# Substitutions in an antibody Fv against a DUF2442 protein

The target is a DUF2442 domain-containing protein from Hyphomicrobiales.

Target sequence: MNSLAFETDDMRPVRAWCLDGEVHVALADGRAIATPIWWYPFLSELDDKALNDIELMYEGIWWTAIDEGISVKSMFLGIKAPGAKAPEKAA

Starting Fv, numbered sequentially along each chain: VH: QVQLVQSGAEVKKPGSSVKVSCKASGYTFTDYGMHWVRQAPGQGLEWIGVILPGSGYTAYNQKFKGRATITADKSTSTAYMELSSLRSEDTAVYYCARAFYRYNKKEPAGEVWGQGTLVTVSS VL: QIQLTQSPSSLSASVGDRVTITCSASSSVMAVYWYQQKPGKAPKAWIYKTNNLLSGVPSRFSGSGSGTDYTLTISSLQPEDFATYYCQQLELPIWTFGGGTKVEIK

Predicted starting complex, target first:
Amino acid sequence: MNSLAFETDDMRPVRAWCLDGEVHVALADGRAIATPIWWYPFLSELDDKALNDIELMYEGIWWTAIDEGISVKSMFLGIKAPGAKAPEKAA
Amino acid sequence: QVQLVQSGAEVKKPGSSVKVSCKASGYTFTDYGMHWVRQAPGQGLEWIGVILPGSGYTAYNQKFKGRATITADKSTSTAYMELSSLRSEDTAVYYCARAFYRYNKKEPAGEVWGQGTLVTVSS
Amino acid sequence: QIQLTQSPSSLSASVGDRVTITCSASSSVMAVYWYQQKPGKAPKAWIYKTNNLLSGVPSRFSGSGSGTDYTLTISSLQPEDFATYYCQQLELPIWTFGGGTKVEIK
């Protein structure tokens, strides 16, 4: 039984990075998804080095520096961390 | 030595508030999140919420929204958890716990928990 | 949102037994942590990110699993392993604990 389409080899992260206020994940089948960093206010403690120190996992990505992660599923479903607030002047 | 030292036990009446402190030493306070967890007698662990002291970001277990307030004082490296409108079921040991992964240091230096603060709510 | 169900809630076993504790998530999670707690003491992190032992944790402990199903195994139970074990998941800085499994010797 397939639990969800997001936990397939096609949807496996193969690269991840943060740039220009976004979290980017490239997937094994050539698709990519980006979500705004403001969705994840818990990342506000990280400098650029730590923000880009990302471990790839089968279901998503993980920031070693704060021991927190987001799943690819959550990115596609639009799930934001508690207290996420859009900037007043979104680019 | 990384340490989290909590304030002493408290006995409270229903309807009042309690504020538990957690003083951190031996590390850079703003580099880690601080979580609060409680454990009622004979029961399991229950997450209350977290603060990231650098930014002031907080998040709470929905069960405690409206009653729990977590704060931090960077100048004293102290986190606080205040629970209002106390009920008898709030009787528990309250723990602070530091999140512990950091930039490319040694293996995780062991998770650090405070010693616990017993809060007893009785009429 | 995510619920973690541990099984069994308690067990009794003899020194030397192989003990397996399960943690089932209500929906897929990326990893779980395991904690050991002895009576009257704060919990201690024991296994992080599913299968990594914390420093000082005996090699008889192991963790495994993925998706919704995770396990902690003690290959040869020792008297000092009497404790309650909790699984935990953390995503979007929310901690969720399982209900605990109490391991009793004998």

All structures and effects here come from comparing predicted complexes, not from measurement.

## 1. Heavy-chain S55L+Y57T+Y101F

Heavy-chain S55L+Y57T+Y101F seems to hurt predicted binding badly. In the parent, heavy-chain S55 hydrogen-bonds to target S44 and E45, Y57 lies against target P41 and F42 and bonds to the P82 backbone, and Y101 meets target T64 and D67. The candidate cannot be placed reliably, and no single substitution can be blamed.

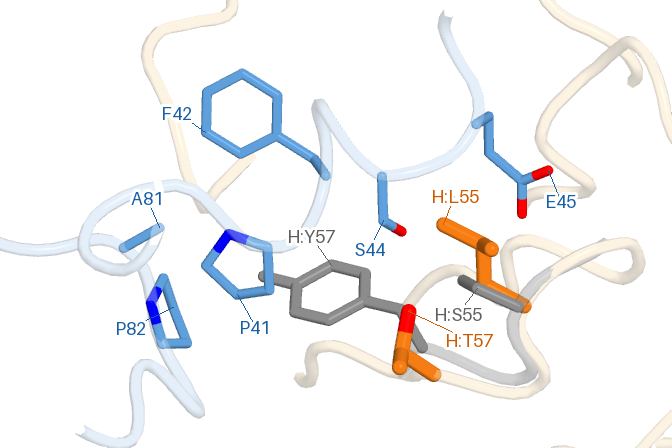
Heavy-chain Y57T and S55L overlaid on the parent's pose near target P41, F42, S44, E45 and P82, with old side chains gray, new ones orange and target residues blue. Each close-up shows one of several predicted models, with close polar atoms joined by dashes; the text follows the consensus of the predictions, so the two can differ.

## 2. Heavy-chain R102V

The expected effect of heavy-chain R102V on affinity is strongly detrimental. This CDR-H3 arginine only grazes target A65, and the valine candidate has no dependable binding geometry. So marginal a contact does not explain the loss.

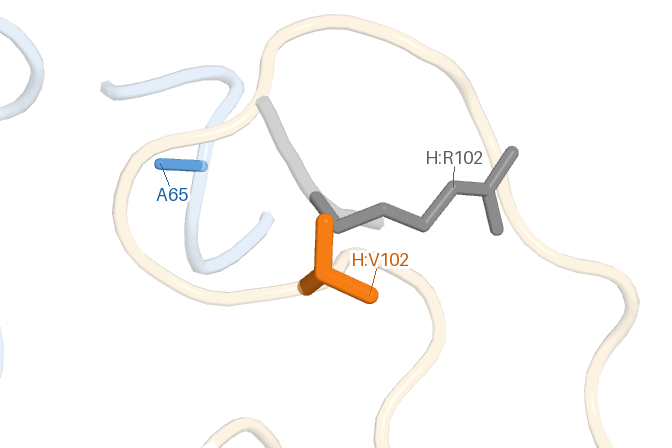
Heavy-chain R102V overlaid on the parent's pose beside target A65.

## 3. Heavy-chain P53R

The candidate carrying heavy-chain P53R underperforms the parent in modelled binding. The proline has no stable target contact, and the arginine's placement is uncertain. Proline may help shape CDR-H2 for neighbours that do reach the target.

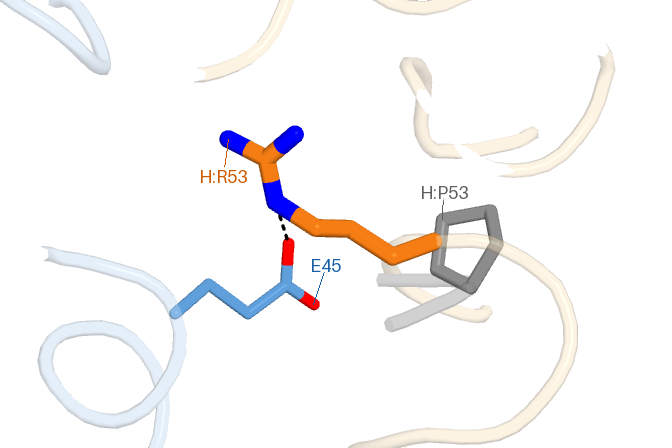
Heavy-chain P53R near target E45.

## 4. Light-chain P93G

Light-chain P93G seems to help predicted binding greatly, and is carried forward. The CDR-L3 proline rests against target F42 and E68, whereas glycine makes a backbone hydrogen bond to E68. Removing the ring frees an amide NH and loosens the backbone, which plausibly allows that bond.

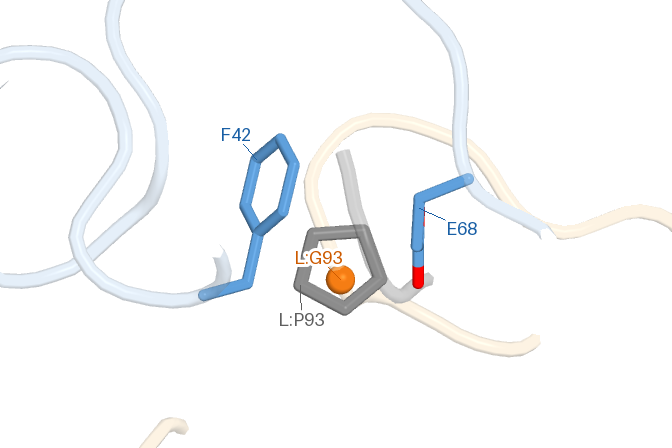
Light-chain P93G with target F42 and E68.

## 5. Light-chain L90V

The computed effect of light-chain L90V on affinity is beneficial, making this candidate the parent. The smaller CDR-L3 side chain keeps contact with target E68 but leaves W62.

Elsewhere, heavy-chain F100 reaches target D67 and light-chain L92 reaches target I79. Target E45 loses a bond from heavy-chain S55 and contact with heavy-chain Y103, while target D67 loses heavy-chain Y101. The benefit may come from this resettling of the loops.

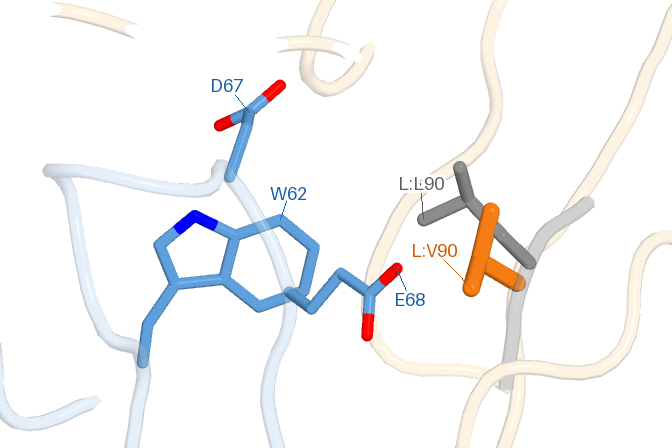
Light-chain L90V with target W62, D67 and E68.

## 6. Heavy-chain Y103V + light-chain A31L+V90H

Carrying heavy-chain Y103V + light-chain A31L+V90H, this candidate outperforms the parent in predicted binding and replaces it. Heavy-chain V103 sits against target E45 and I66, where tyrosine had no lasting contact. Light-chain L31, like the alanine, touches target W62. Light-chain H90 trades contact with target E68 for W62 and D67, hydrogen-bonding to both the backbone and side chain of D67.

Heavy-chain S55 also regains its bond to target E45, although heavy-chain F100 and light-chain Y33 lose packing against target D67. Histidine's polar ring seems suited to a spot between tryptophan and aspartate, but this candidate alone cannot apportion the credit.

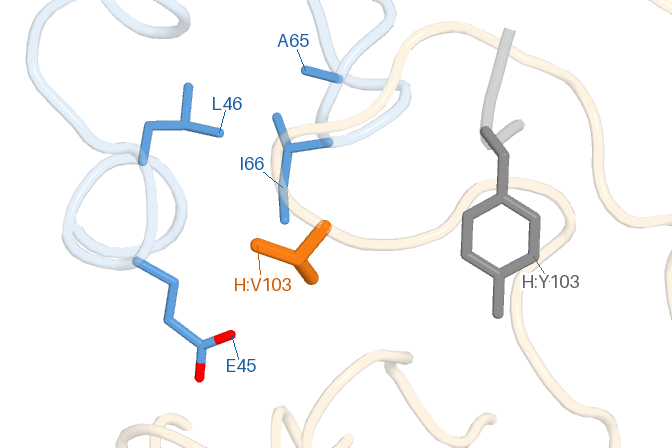
Heavy-chain Y103V, with the old binder overlaid on the new pose, near target E45, L46, A65 and I66.

## 7. Light-chain K49R

Light-chain K49R seems not to matter for predicted binding, so lysine stays. Either CDR-L2 residue forms a salt bridge with target E55, suggesting that the charge is what counts. The hydrogen bond to target T64 disappears, while light-chain E91 gains contact with target W62.

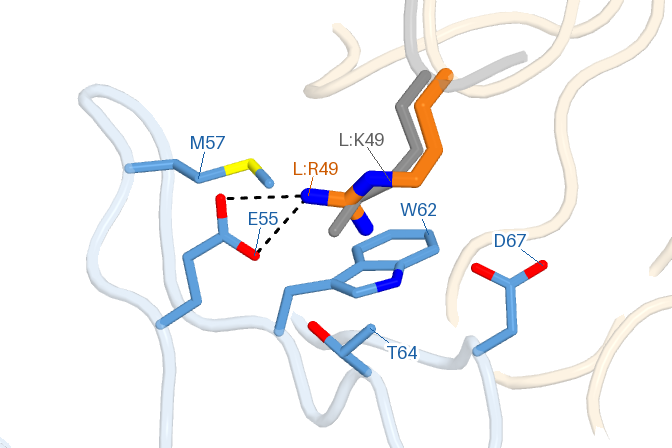
Light-chain K49R with target E55, W62 and T64.

## 8. Light-chain L31A

For light-chain L31A, the expected effect on affinity is detrimental. Leucine in CDR-L1 leans on target W62, whereas alanine now only brushes target M57, and light-chain M30 loses target I61. This reversion isolates one substitution from candidate 6 and supports a contribution from leucine, probably through better coverage of the indole ring.

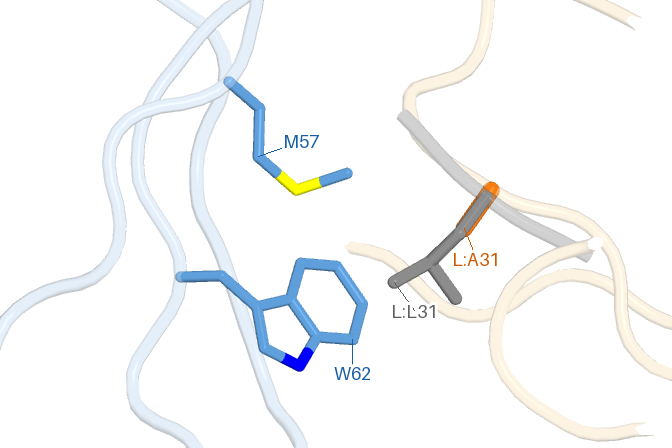
Light-chain L31A with target M57 and W62.

## 9. Light-chain H90P

With light-chain H90P, the Fv falls short of the parent in modelled binding. Proline still touches target W62 but loses histidine's packing and hydrogen bonds with target D67. Renewed packing of light-chain Y33 against that aspartate apparently does not compensate.

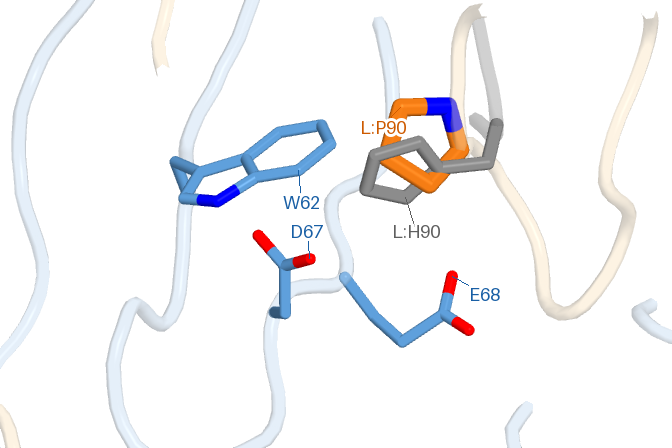
Light-chain H90P with target W62, D67 and E68.

## 10. Heavy-chain G54D + light-chain L31Q+L92E

Heavy-chain G54D + light-chain L31Q+L92E seems to hurt predicted binding severely. Heavy-chain D54 keeps the backbone bond to target E45 but brings a like charge close to it. Light-chain Q31 still meets target W62, with a more polar side chain.

Light-chain E92 gives up target Y40 and A81 and gains hydrogen bonds to S71 and S74, while light-chain G93 loses its bond to target E68. Repulsion and lost nonpolar contact may outweigh the new bonds, though the three effects cannot be separated.

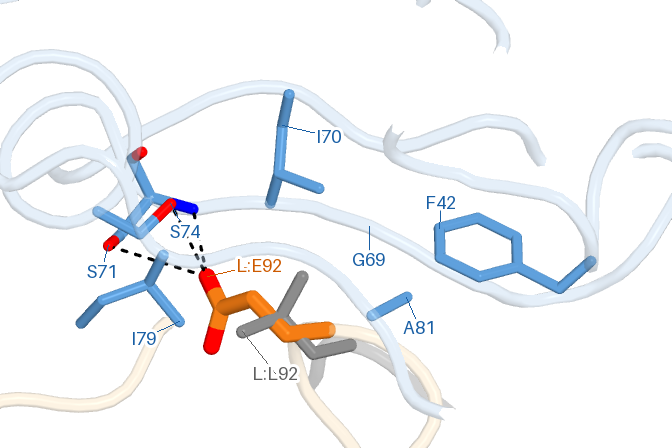
Light-chain L92E with target G69, I70, S71, S74 and A81.

## 11. Heavy-chain K106T

No effect on affinity is expected from heavy-chain K106T, and the parent stays. Threonine keeps contact with target T64 and A65 but drops the salt bridge to D53. That ion pair apparently adds little, perhaps because water competes for both charges.

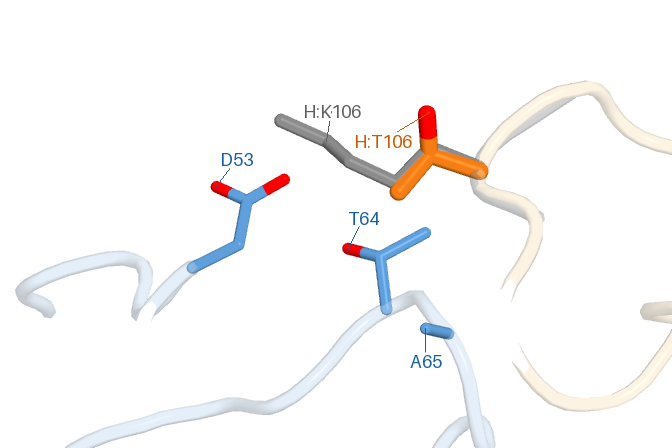
Heavy-chain K106T with target D53, T64 and A65.

## 12. Light-chain E91R

The candidate bearing light-chain E91R trails the parent in predicted binding. Glutamate only skims target W62, G69 and S71, and arginine is similarly peripheral to E68, G69 and S71. Light-chain L92 even gains a backbone bond to target E68, so the contacts leave the decline unexplained.

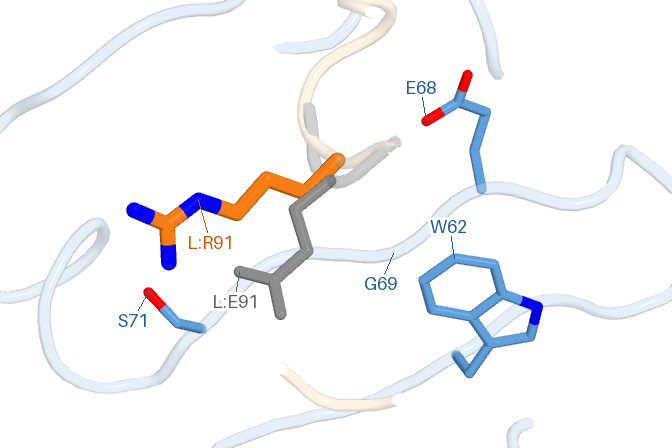
Light-chain E91R with target W62, E68, G69 and S71.

## 13. Light-chain I94V

Light-chain I94V seems to leave computed binding about the same and is not kept. Both branched side chains touch target P82, so isoleucine's extra carbon appears dispensable.

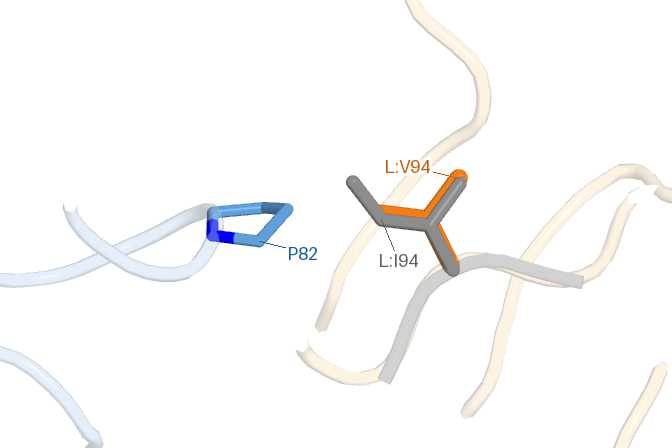
Light-chain I94V with target P82.

## 14. Heavy-chain N104Y

The predicted effect of heavy-chain N104Y on affinity is strongly detrimental. This CDR-H3 asparagine hydrogen-bonds to the target backbone at E45, D47 and A65, and fits against L46, D47 and A50. Tyrosine loses those bonds and touches only target D47 and K49, while heavy-chain V103 loses target E45 and I66. The ring is probably too bulky for the amide's niche.

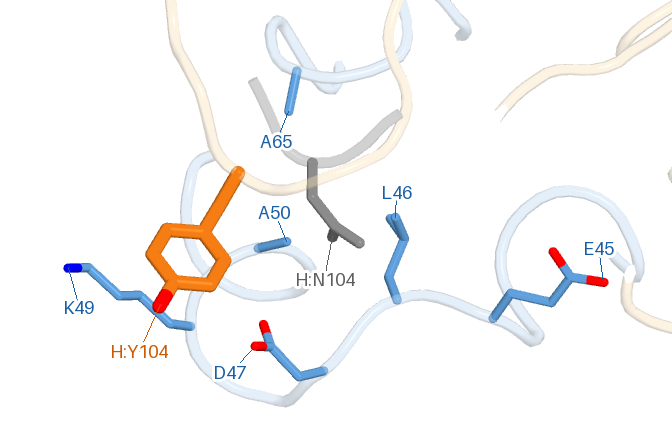
Heavy-chain N104Y with target E45, L46, D47, K49, A50 and A65.

## 15. Heavy-chain G54R+N104Y + light-chain M30L

Carrying heavy-chain G54R+N104Y + light-chain M30L, the Fv underperforms the parent in modelled binding. Heavy-chain R54 touches target E45 without glycine's backbone bond. Heavy-chain Y104 bonds to the target backbone at E45 but not at D47 or A65. Light-chain L30 gains target S71 but loses methionine's reach to I61, G69 and I70.

The loss is milder than with N104Y alone, possibly because that E45 bond survives, but neither companion substitution is tested separately.

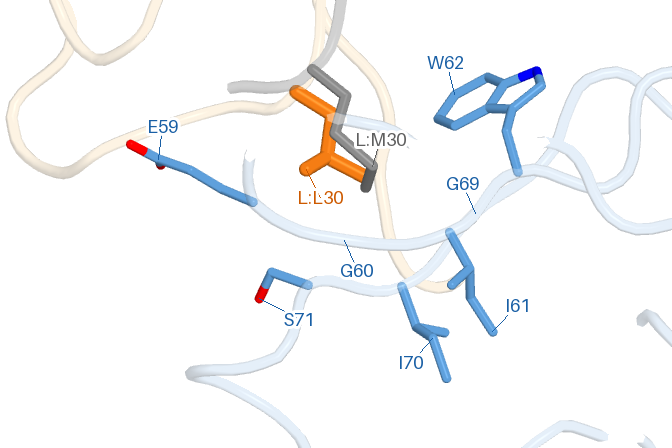
Light-chain M30L with target E59, G60, I61, W62, G69, I70 and S71.

## The resulting design and what the target favors

Candidate 6 is the best overall, with far better predicted binding than the start. It carries heavy-chain Y103V and light-chain A31L+L90H+P93G.

Final sequence: VH: QVQLVQSGAEVKKPGSSVKVSCKASGYTFTDYGMHWVRQAPGQGLEWIGVILPGSGYTAYNQKFKGRATITADKSTSTAYMELSSLRSEDTAVYYCARAFYRVNKKEPAGEVWGQGTLVTVSS VL: QIQLTQSPSSLSASVGDRVTITCSASSSVMLVYWYQQKPGKAPKAWIYKTNNLLSGVPSRFSGSGSGTDYTLTISSLQPEDFATYYCQQHELGIWTFGGGTKVEIK

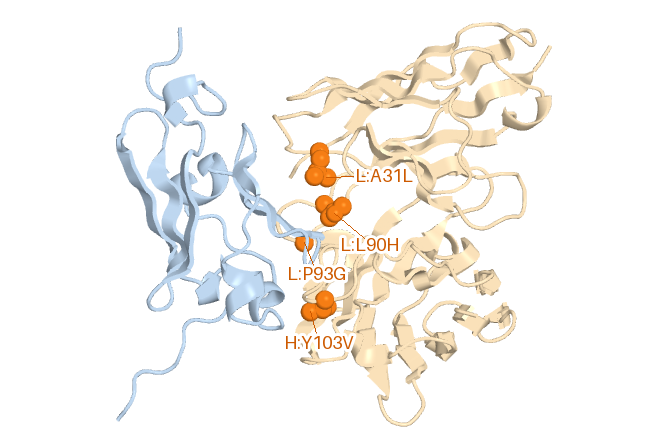
The whole final complex, with the target pale blue, the binder pale orange and side chains that differ from the start as orange spheres.

Along the target's strands, the predictions favor light-chain leucine at 31 against target W62, a hydrogen-bonding histidine at 90 beside target D67, and glycine at 93 offering its backbone to target E68. Nonpolar light-chain M30 and L92 extend this surface, although neither is varied alone. Light-chain 49 accepts lysine or arginine opposite target E55, and 94 accepts isoleucine or valine against target P82.

On the heavy chain, they favor a compact amide at 104 that bonds to the target backbone around E45 and D47. The preferred design also has heavy-chain V103 against target I66, small G54 and S55 at target E45, and aromatic Y57 over target P41 and F42. The charge at heavy-chain 106 appears optional.

The predictions disfavor a bulky ring at heavy-chain 104 and, less certainly, acids at heavy-chain 54 and light-chain 92. They also caution against treating heavy-chain P53, heavy-chain R102 or light-chain E91 as free to change merely because they make little contact.